Side-chain swaps in a nanobody against ribonuclease P protein

The target was the protein component of ribonuclease P from Bacteroidota.

Target sequence: MRQFSFPSTEHLKLRNRVDHLFANGDRIKEGPLRVLWIASPWPLKRGVQILFNAPKRHFKLAVRRNRIKRVLREAWRLERGDFPDAEKPILMAVLHQGSDRISLDEARQSLRQVLVCIAEDRAKT

Starting nanobody, numbered sequentially rather than by an antibody scheme: QVQLVESGGGLVQAGGSLRLSCAASGFTFRPFREAWYRQAPGKEREWVAAIYPKWGLIKYADSVKGRFTISRDNAKNTVYLQMNSLKPEDTAVYYCYVLAGSQYWGQGTQVTVSA

This is the structural model for those sequences.
């Protein structure tokens, strides 16, 4: 099954939304990834706004950080499927916390587990 | 318009078996997560088993591993919980849960296991 692209409407970039996520979000650690997520208080047409980051303290060269972000975006594109949807939208930040590069397969496996954790948490309400 | 209809509960002696069903109707959808939960009197609702259709991932709570099996029939849009080697501590109301965009809960079906 072919995954959809990563359209601009899914990009988390508005400052107030980023600040809300980092201040209030729940944290998940899976492999080299740390993920913040929270139910979005704003409507989101595609069910999610997400950002991807690789910290400078671990990756001094911008080209390395950009490569990591591309891998993470591709992994997201392949694993997200139809979840989350517009009825219960979420904000997410996916942060590479490891010291080394990450393969696409590793990123996909970590994000799968992140999505499982989020889905399990939603059932508690 | 989505409805979940549970069936298969009842009274059974310890060591026996029951098969619960959860039929989804009134729609076409692709679930992200299908699960069974249970709640015994005076206790919090607890997770029992889950399936993630996209990946074919199946998970069980430790207390039921090896005894319970979750499965689905895509053609019937139905989720099953086969419960073998039942114990009195399995006595609870069992709930079907589906996450497919929104969350949907069944009404619950009583399972009672006598000593």

Every structure and every change in binding described here came from computation, not from measurement.

The first design combined p.Tyr52Met in CDR2 with p.Leu99Lys in CDR3, and was predicted to be severely damaging. In the starting nanobody, Tyr52 rested against the target's Val116, and Leu99 against its Phe83 and Ala119. The variant could not be placed on the target with confidence. Both swaps disturbed nonpolar contacts, but their effects could not be separated here.

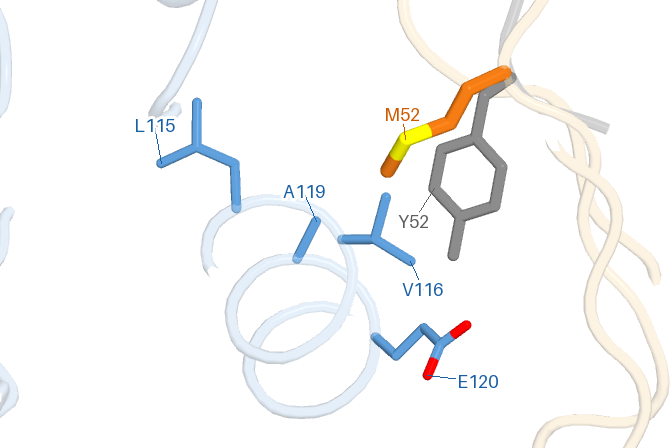
The p.Tyr52Met swap near target residues Leu115, Val116, Ala119 and Glu120, with the old side chain gray, the new one orange and the target's residues blue. Throughout, dashed lines are the polar contacts of just the one model drawn; a bond that most other predictions lack is treated as absent in the text.

Made alone, p.Leu99Lys was also predicted to be highly damaging. The lysine still touched the target's Phe83 and formed a salt bridge with Asp85, but gave up Ala119. The binder's Phe32, Arg33 and Tyr37 lost contact with Leu115, Ala119 and Ala123, respectively. A new charge pair apparently could not repay looser packing along the target's helix.

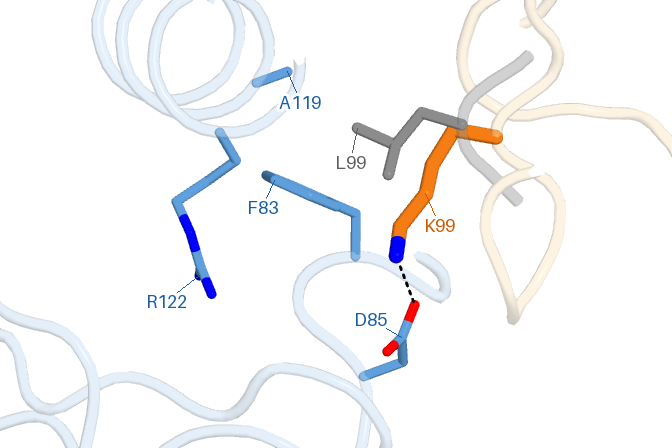
The p.Leu99Lys swap with target residues Phe83, Asp85, Ala119 and Arg122.

Pairing p.Lys54Met in CDR2 with p.Tyr97Trp in CDR3 was predicted to be damaging. Methionine kept the lysine's contact with the target's Glu79 and added Gly81, while tryptophan lay on Ala123 as tyrosine had. Elsewhere the binder gained contacts at Glu79, Arg80 and Asp85 but lost some at Leu115 and Ala119, which may have been the more valuable ones. The starting nanobody remained the running best.

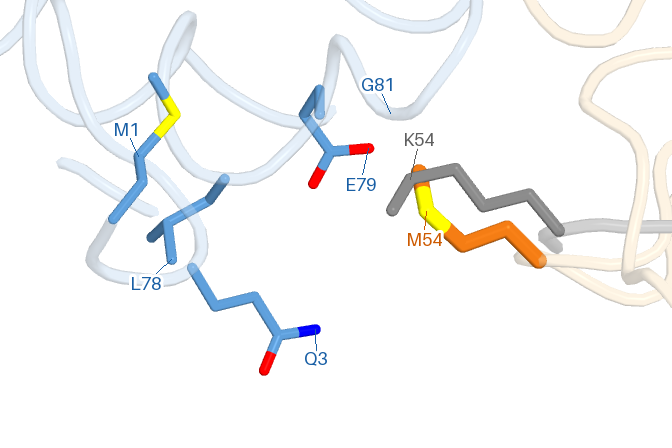
The p.Lys54Met swap with target residues Leu78, Glu79 and Gly81.

The CDR1 swap p.Phe29Ser was predicted to be advantageous, and this design became the running best. Neither the phenylalanine nor the serine held a steady contact with the target, so contacts did not explain the gain. A small polar residue may have let the loop settle differently.

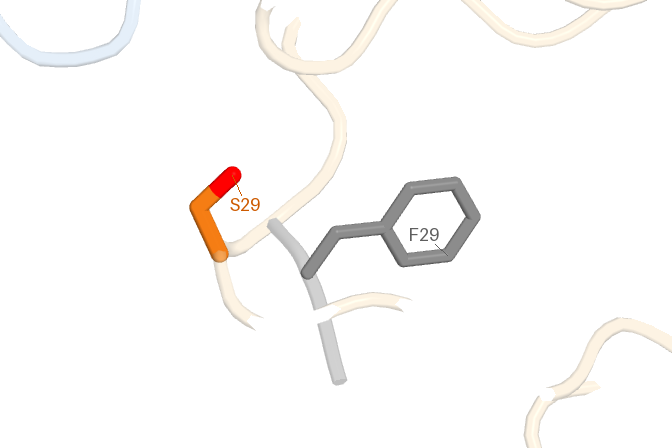
The p.Phe29Ser swap, with no target residue close enough to be drawn.

Next came p.Phe32Tyr in CDR1 with p.Tyr97Ile, a combination predicted to be severely damaging. Phe32 had nestled among the target's Phe83, Leu115 and Ala119, and the tyrosine lost Leu115. Isoleucine lost the contact of Tyr97 with Ala123, from which the binder's framework residue Tyr37 also withdrew. A hydroxyl in a nonpolar patch and a shorter reach at position 97 were both plausible costs.

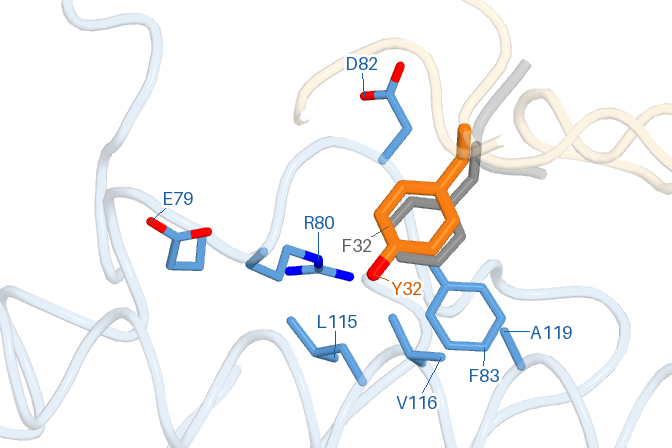
The p.Phe32Tyr swap with target residues including Phe83, Leu115 and Ala119.

A design carrying p.Arg33His in CDR1 and p.Leu57Met in CDR2 was predicted to be damaging. Arg33 had lain against the target's Ala119 and Glu120, which the shorter histidine only grazed. Methionine settled on Arg112 and Val116, where leucine had just brushed Val116. The binder's Phe32 also lost Ala119 and its Trp55 lost Leu115, so the gain at position 57 came with thinner packing elsewhere.

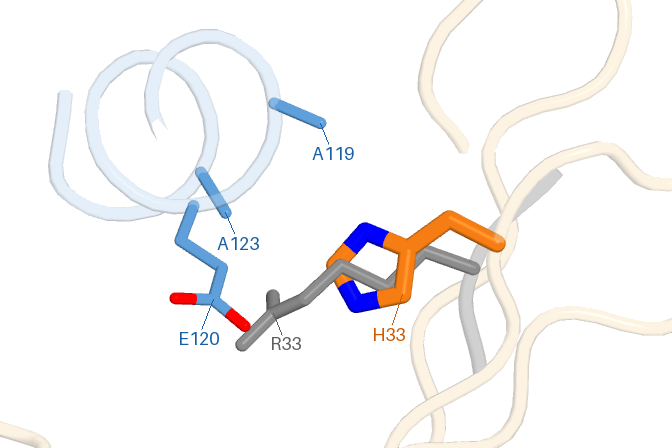
The p.Arg33His swap with target residues Ala119, Glu120 and Ala123.

On its own, p.Leu57Ile was predicted to be damaging. Isoleucine leaned on the target's Arg112 instead of brushing Val116. The binder gained hydrogen bonds to Glu120 and Asp85, but its Phe32 left Ala119, and both Tyr37 and Tyr97 left Ala123. Branching nearer the backbone may have shifted how the nanobody sat on the helix.

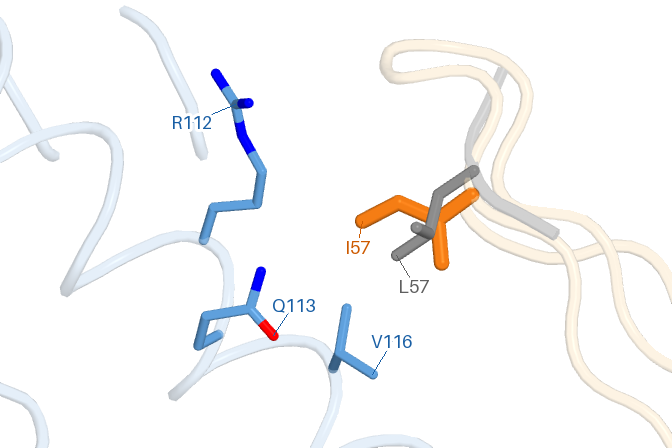
The p.Leu57Ile swap with target residues Arg112, Gln113 and Val116.

At the same position, p.Leu57Ser was likewise predicted to be damaging. Serine made no lasting target contact. The binder's Arg33 gained a salt bridge and Tyr52 a hydrogen bond, both with Glu120, yet Phe32 again lost Ala119 and Tyr37 lost Ala123. All three designs that replaced Leu57 had separated Phe32 from Ala119, suggesting that this leucine helped position the binder despite its light touch.

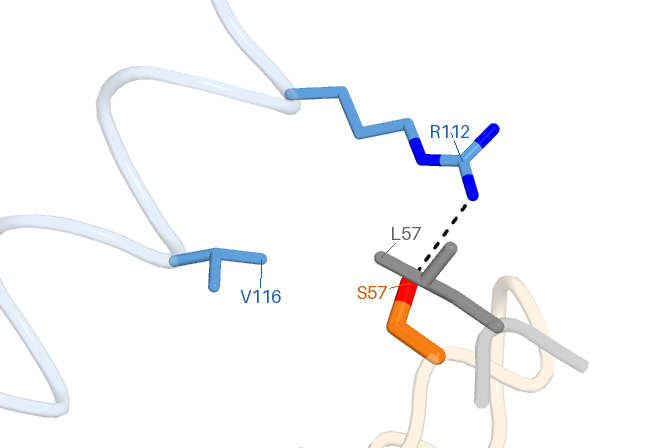
The p.Leu57Ser swap with target residues Arg112 and Val116.

The conservative CDR1 swap p.Arg30Lys was predicted to be tolerated, with essentially no change. Arginine had only skimmed the target's Asp82, and the lysine hydrogen-bonded to that residue through backbone atoms. The positive charge was preserved and the new bond brought no evident benefit, so the running best kept Arg30.

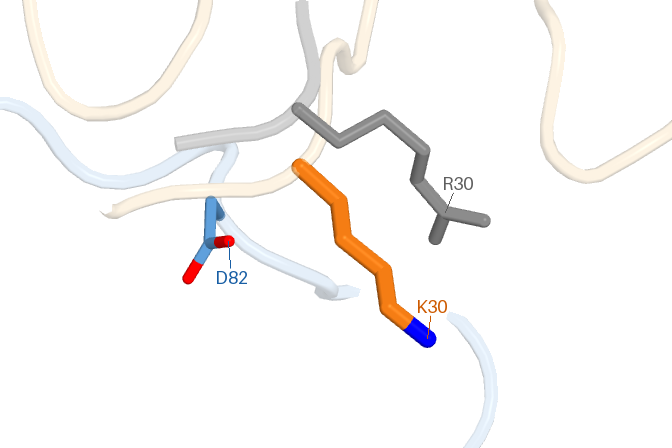
The p.Arg30Lys swap with target residue Asp82.

In CDR2, p.Tyr52Ile was predicted to be profoundly damaging. Tyrosine had rested on the target's Val116, and with isoleucine no reliable bound arrangement emerged. This single swap echoed the earlier design containing methionine here. Hydrophobicity alone seemed insufficient, and the position probably needed the flat ring, its hydroxyl or both.

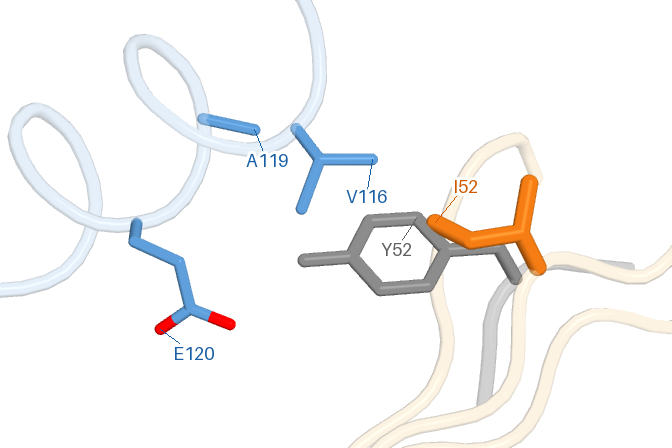
The p.Tyr52Ile swap with target residues Val116, Ala119 and Glu120.

Combining p.Phe32Tyr with p.Tyr97Val was predicted to be severely damaging. Of the phenylalanine's partners on the target, Phe83, Leu115 and Ala119, the tyrosine kept only Phe83. Valine did not hold on to Ala123, and the binder's Tyr37 lost it too. Both designs with Tyr32 had also shortened residue 97, so neither swap could be blamed alone.

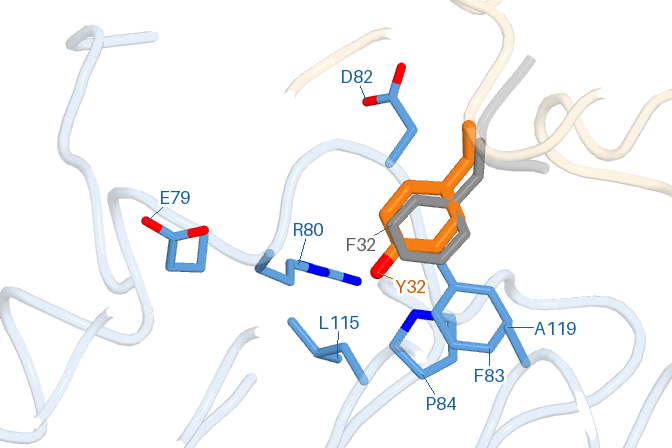
The p.Phe32Tyr swap with target residues including Asp82, Phe83, Leu115 and Ala119.

The CDR2 swap p.Trp55Ile was predicted to be highly damaging. Tryptophan had hydrogen-bonded to the target's Glu79 while covering Arg112 and Leu115, and isoleucine retained only Arg112. The binder's Lys54 also lost Glu79 and its Tyr37 lost Ala123, despite new contacts at Val116 and Glu120. With neither a ring nor a hydrogen-bond donor, the side chain was probably unable to bridge the two target helices.

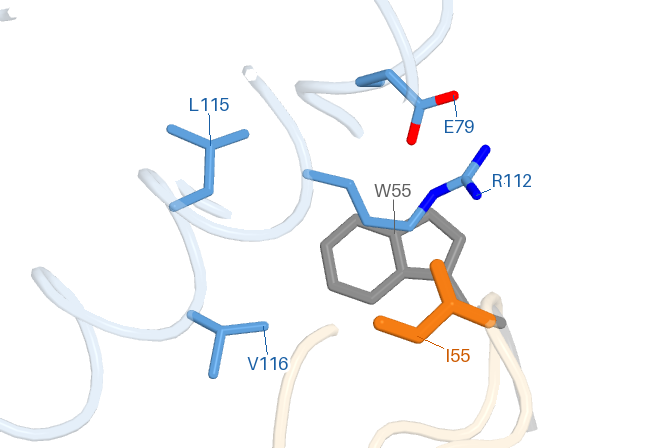
The p.Trp55Ile swap with target residues Glu79, Arg112, Leu115 and Val116.

Together, p.Lys54Gln and p.Trp55Tyr were predicted to be advantageous. Glutamine preserved the lysine's hydrogen bond to the backbone of the target's Leu78, while giving up its packing against Glu79. Tyrosine bonded to the backbone of Glu79 and lay on Arg112 and Val116, where tryptophan had covered Arg112 and Leu115. The binder's Tyr52 also gained a hydrogen bond to Glu120. Unlike isoleucine, tyrosine retained both a ring and a donor, which may have mattered, although the credit belonged to the pair. Both swaps joined Ser29 in the running best.

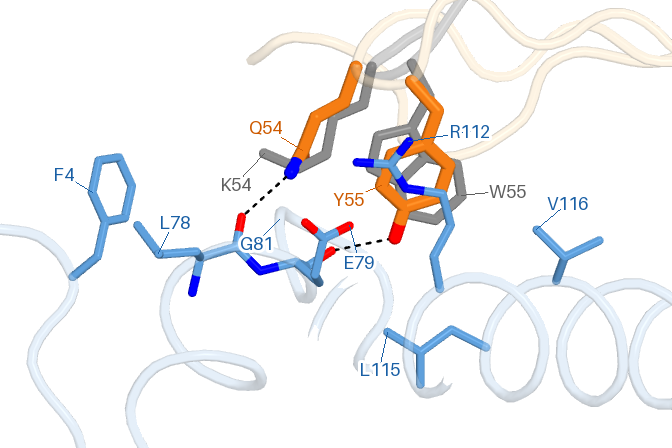
The p.Trp55Tyr and p.Lys54Gln swaps with target residues including Leu78, Glu79, Arg112 and Val116.

Introducing p.Phe32Ile with p.Tyr52Leu was predicted to be severely damaging. In the running best, Phe32 touched the target's Arg80, Asp82, Phe83, Leu115 and Ala119, while Tyr52 combined packing on Val116 with its bond to Glu120. Without these rings, the model offered no trustworthy placement. That had happened with every replacement of Tyr52, so the part played by Ile32 remained uncertain.

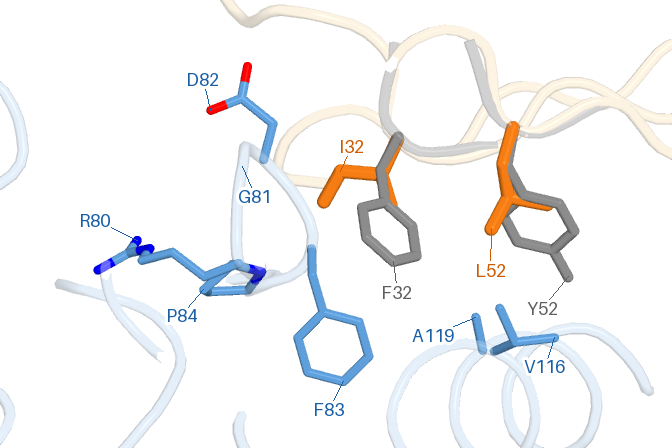
The p.Phe32Ile and p.Tyr52Leu swaps laid onto the earlier design's pose, with target residues including Asp82, Phe83, Val116 and Ala119.

In CDR3, p.Ala100Arg was predicted to be tolerated but no better than the running best, and was not kept. Alanine had scarcely reached the target's Asp82, whereas arginine lay against it and formed a salt bridge. The cost of ordering a long side chain and stripping water from both charges may have cancelled the attraction.

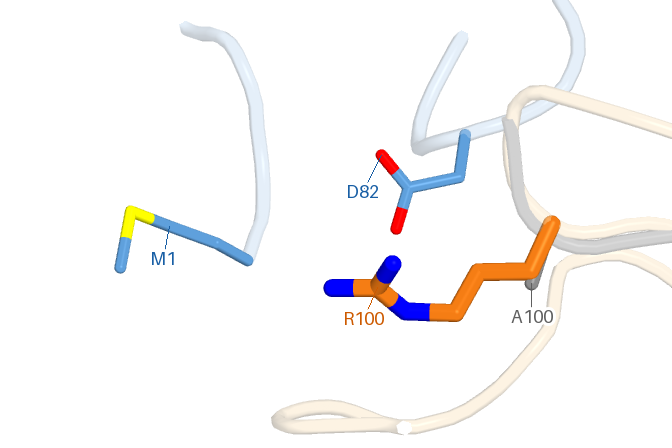
The p.Ala100Arg swap with target residues Met1 and Asp82.

The design with p.Ser29Asn and p.Tyr97Ser was predicted to be highly damaging. By this stage the binder's Ser29 hydrogen-bonded to the target's Asp82, and asparagine merely touched it. Serine at position 97 lost Ala123. Either loss could have mattered, though every design with a nonaromatic residue at 97 had lost that contact and fared far worse.

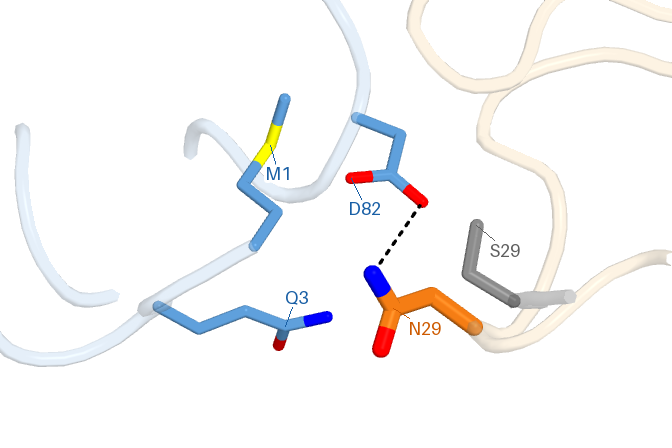
The p.Ser29Asn swap with target residues Met1, Gln3 and Asp82.

Two CDR3 swaps, p.Ala100Ser and p.Ser102Ile, were jointly predicted to be advantageous. Ser100 hydrogen-bonded to the target's Asp82, which alanine had hardly touched. Ile102 rested on Glu87, where serine had made only glancing contact with Asp85 and Glu87. The binder's Leu99 gained packing on Phe83 and Asp85, and its Gly101 formed a backbone-to-backbone hydrogen bond with Ala86. The pair seemed to seat CDR3 more closely along the target's loop, and both entered the running best.

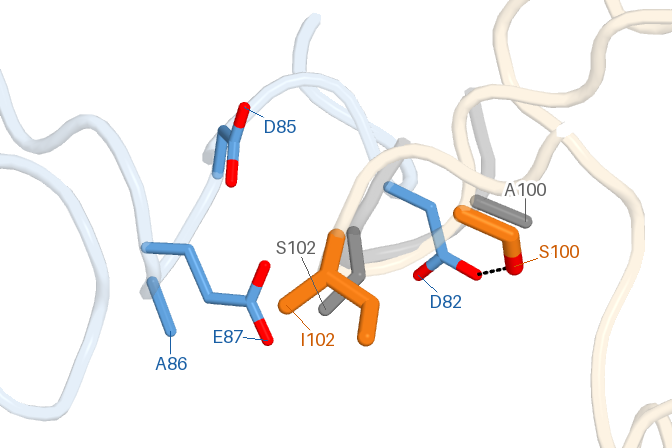
The p.Ser102Ile and p.Ala100Ser swaps with target residues Asp82, Asp85, Ala86 and Glu87.

That design was the best overall, carrying p.Phe29Ser, p.Lys54Gln, p.Trp55Tyr, p.Ala100Ser and p.Ser102Ile. It was predicted to be strongly advantageous relative to the starting nanobody, and its interface was modelled with confidence.

Final sequence: QVQLVESGGGLVQAGGSLRLSCAASGFTSRPFREAWYRQAPGKEREWVAAIYPQYGLIKYADSVKGRFTISRDNAKNTVYLQMNSLKPEDTAVYYCYVLSGIQYWGQGTQVTVSA

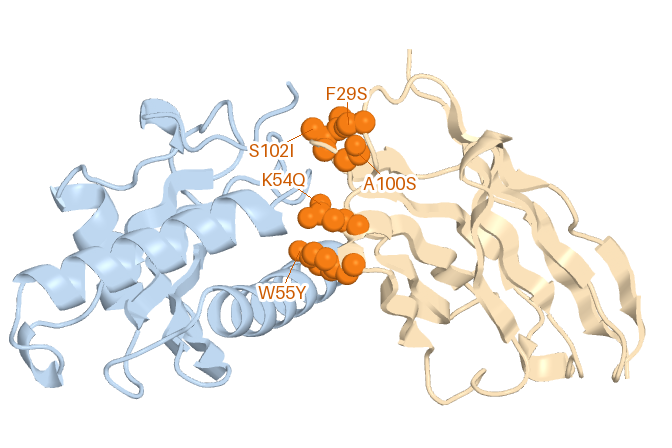
The whole final complex, with the target pale blue, the binder pale orange and the side chains that differ from the start as orange spheres.

Against this target, the predictions favored aromatic side chains over the nonpolar surface formed by Phe83, Leu115, Val116, Ala119 and Ala123. On the binder, that meant Phe32 between loop and helix, Tyr52 on Val116, a ring with a hydrogen-bond donor at 55, and Tyr97 on Ala123, supported by leucines at 57 and 99. Evidence was clearest at 52, 55, 57 and 99, since 32 and 97 were only changed alongside other positions.

Around that surface, the predictions favored neutral hydrogen-bonding groups: the binder's Gln54 and Tyr55 for the target backbone at Leu78 and Glu79, and its Ser29 and Ser100 for Asp82. Ile102 supplied packing against the target's Glu87, while the binder's Arg33 and Lys59 stayed in contact with Glu120, the lysine through a salt bridge. The changes to avoid were aliphatic replacements at 52 or 55, a lysine at 99, replacement of Leu57 and probably a small residue at 97. Added salt bridges to the target's acidic loop brought no predicted gain, and designs that traded packing on its helix for polar contacts fared worse.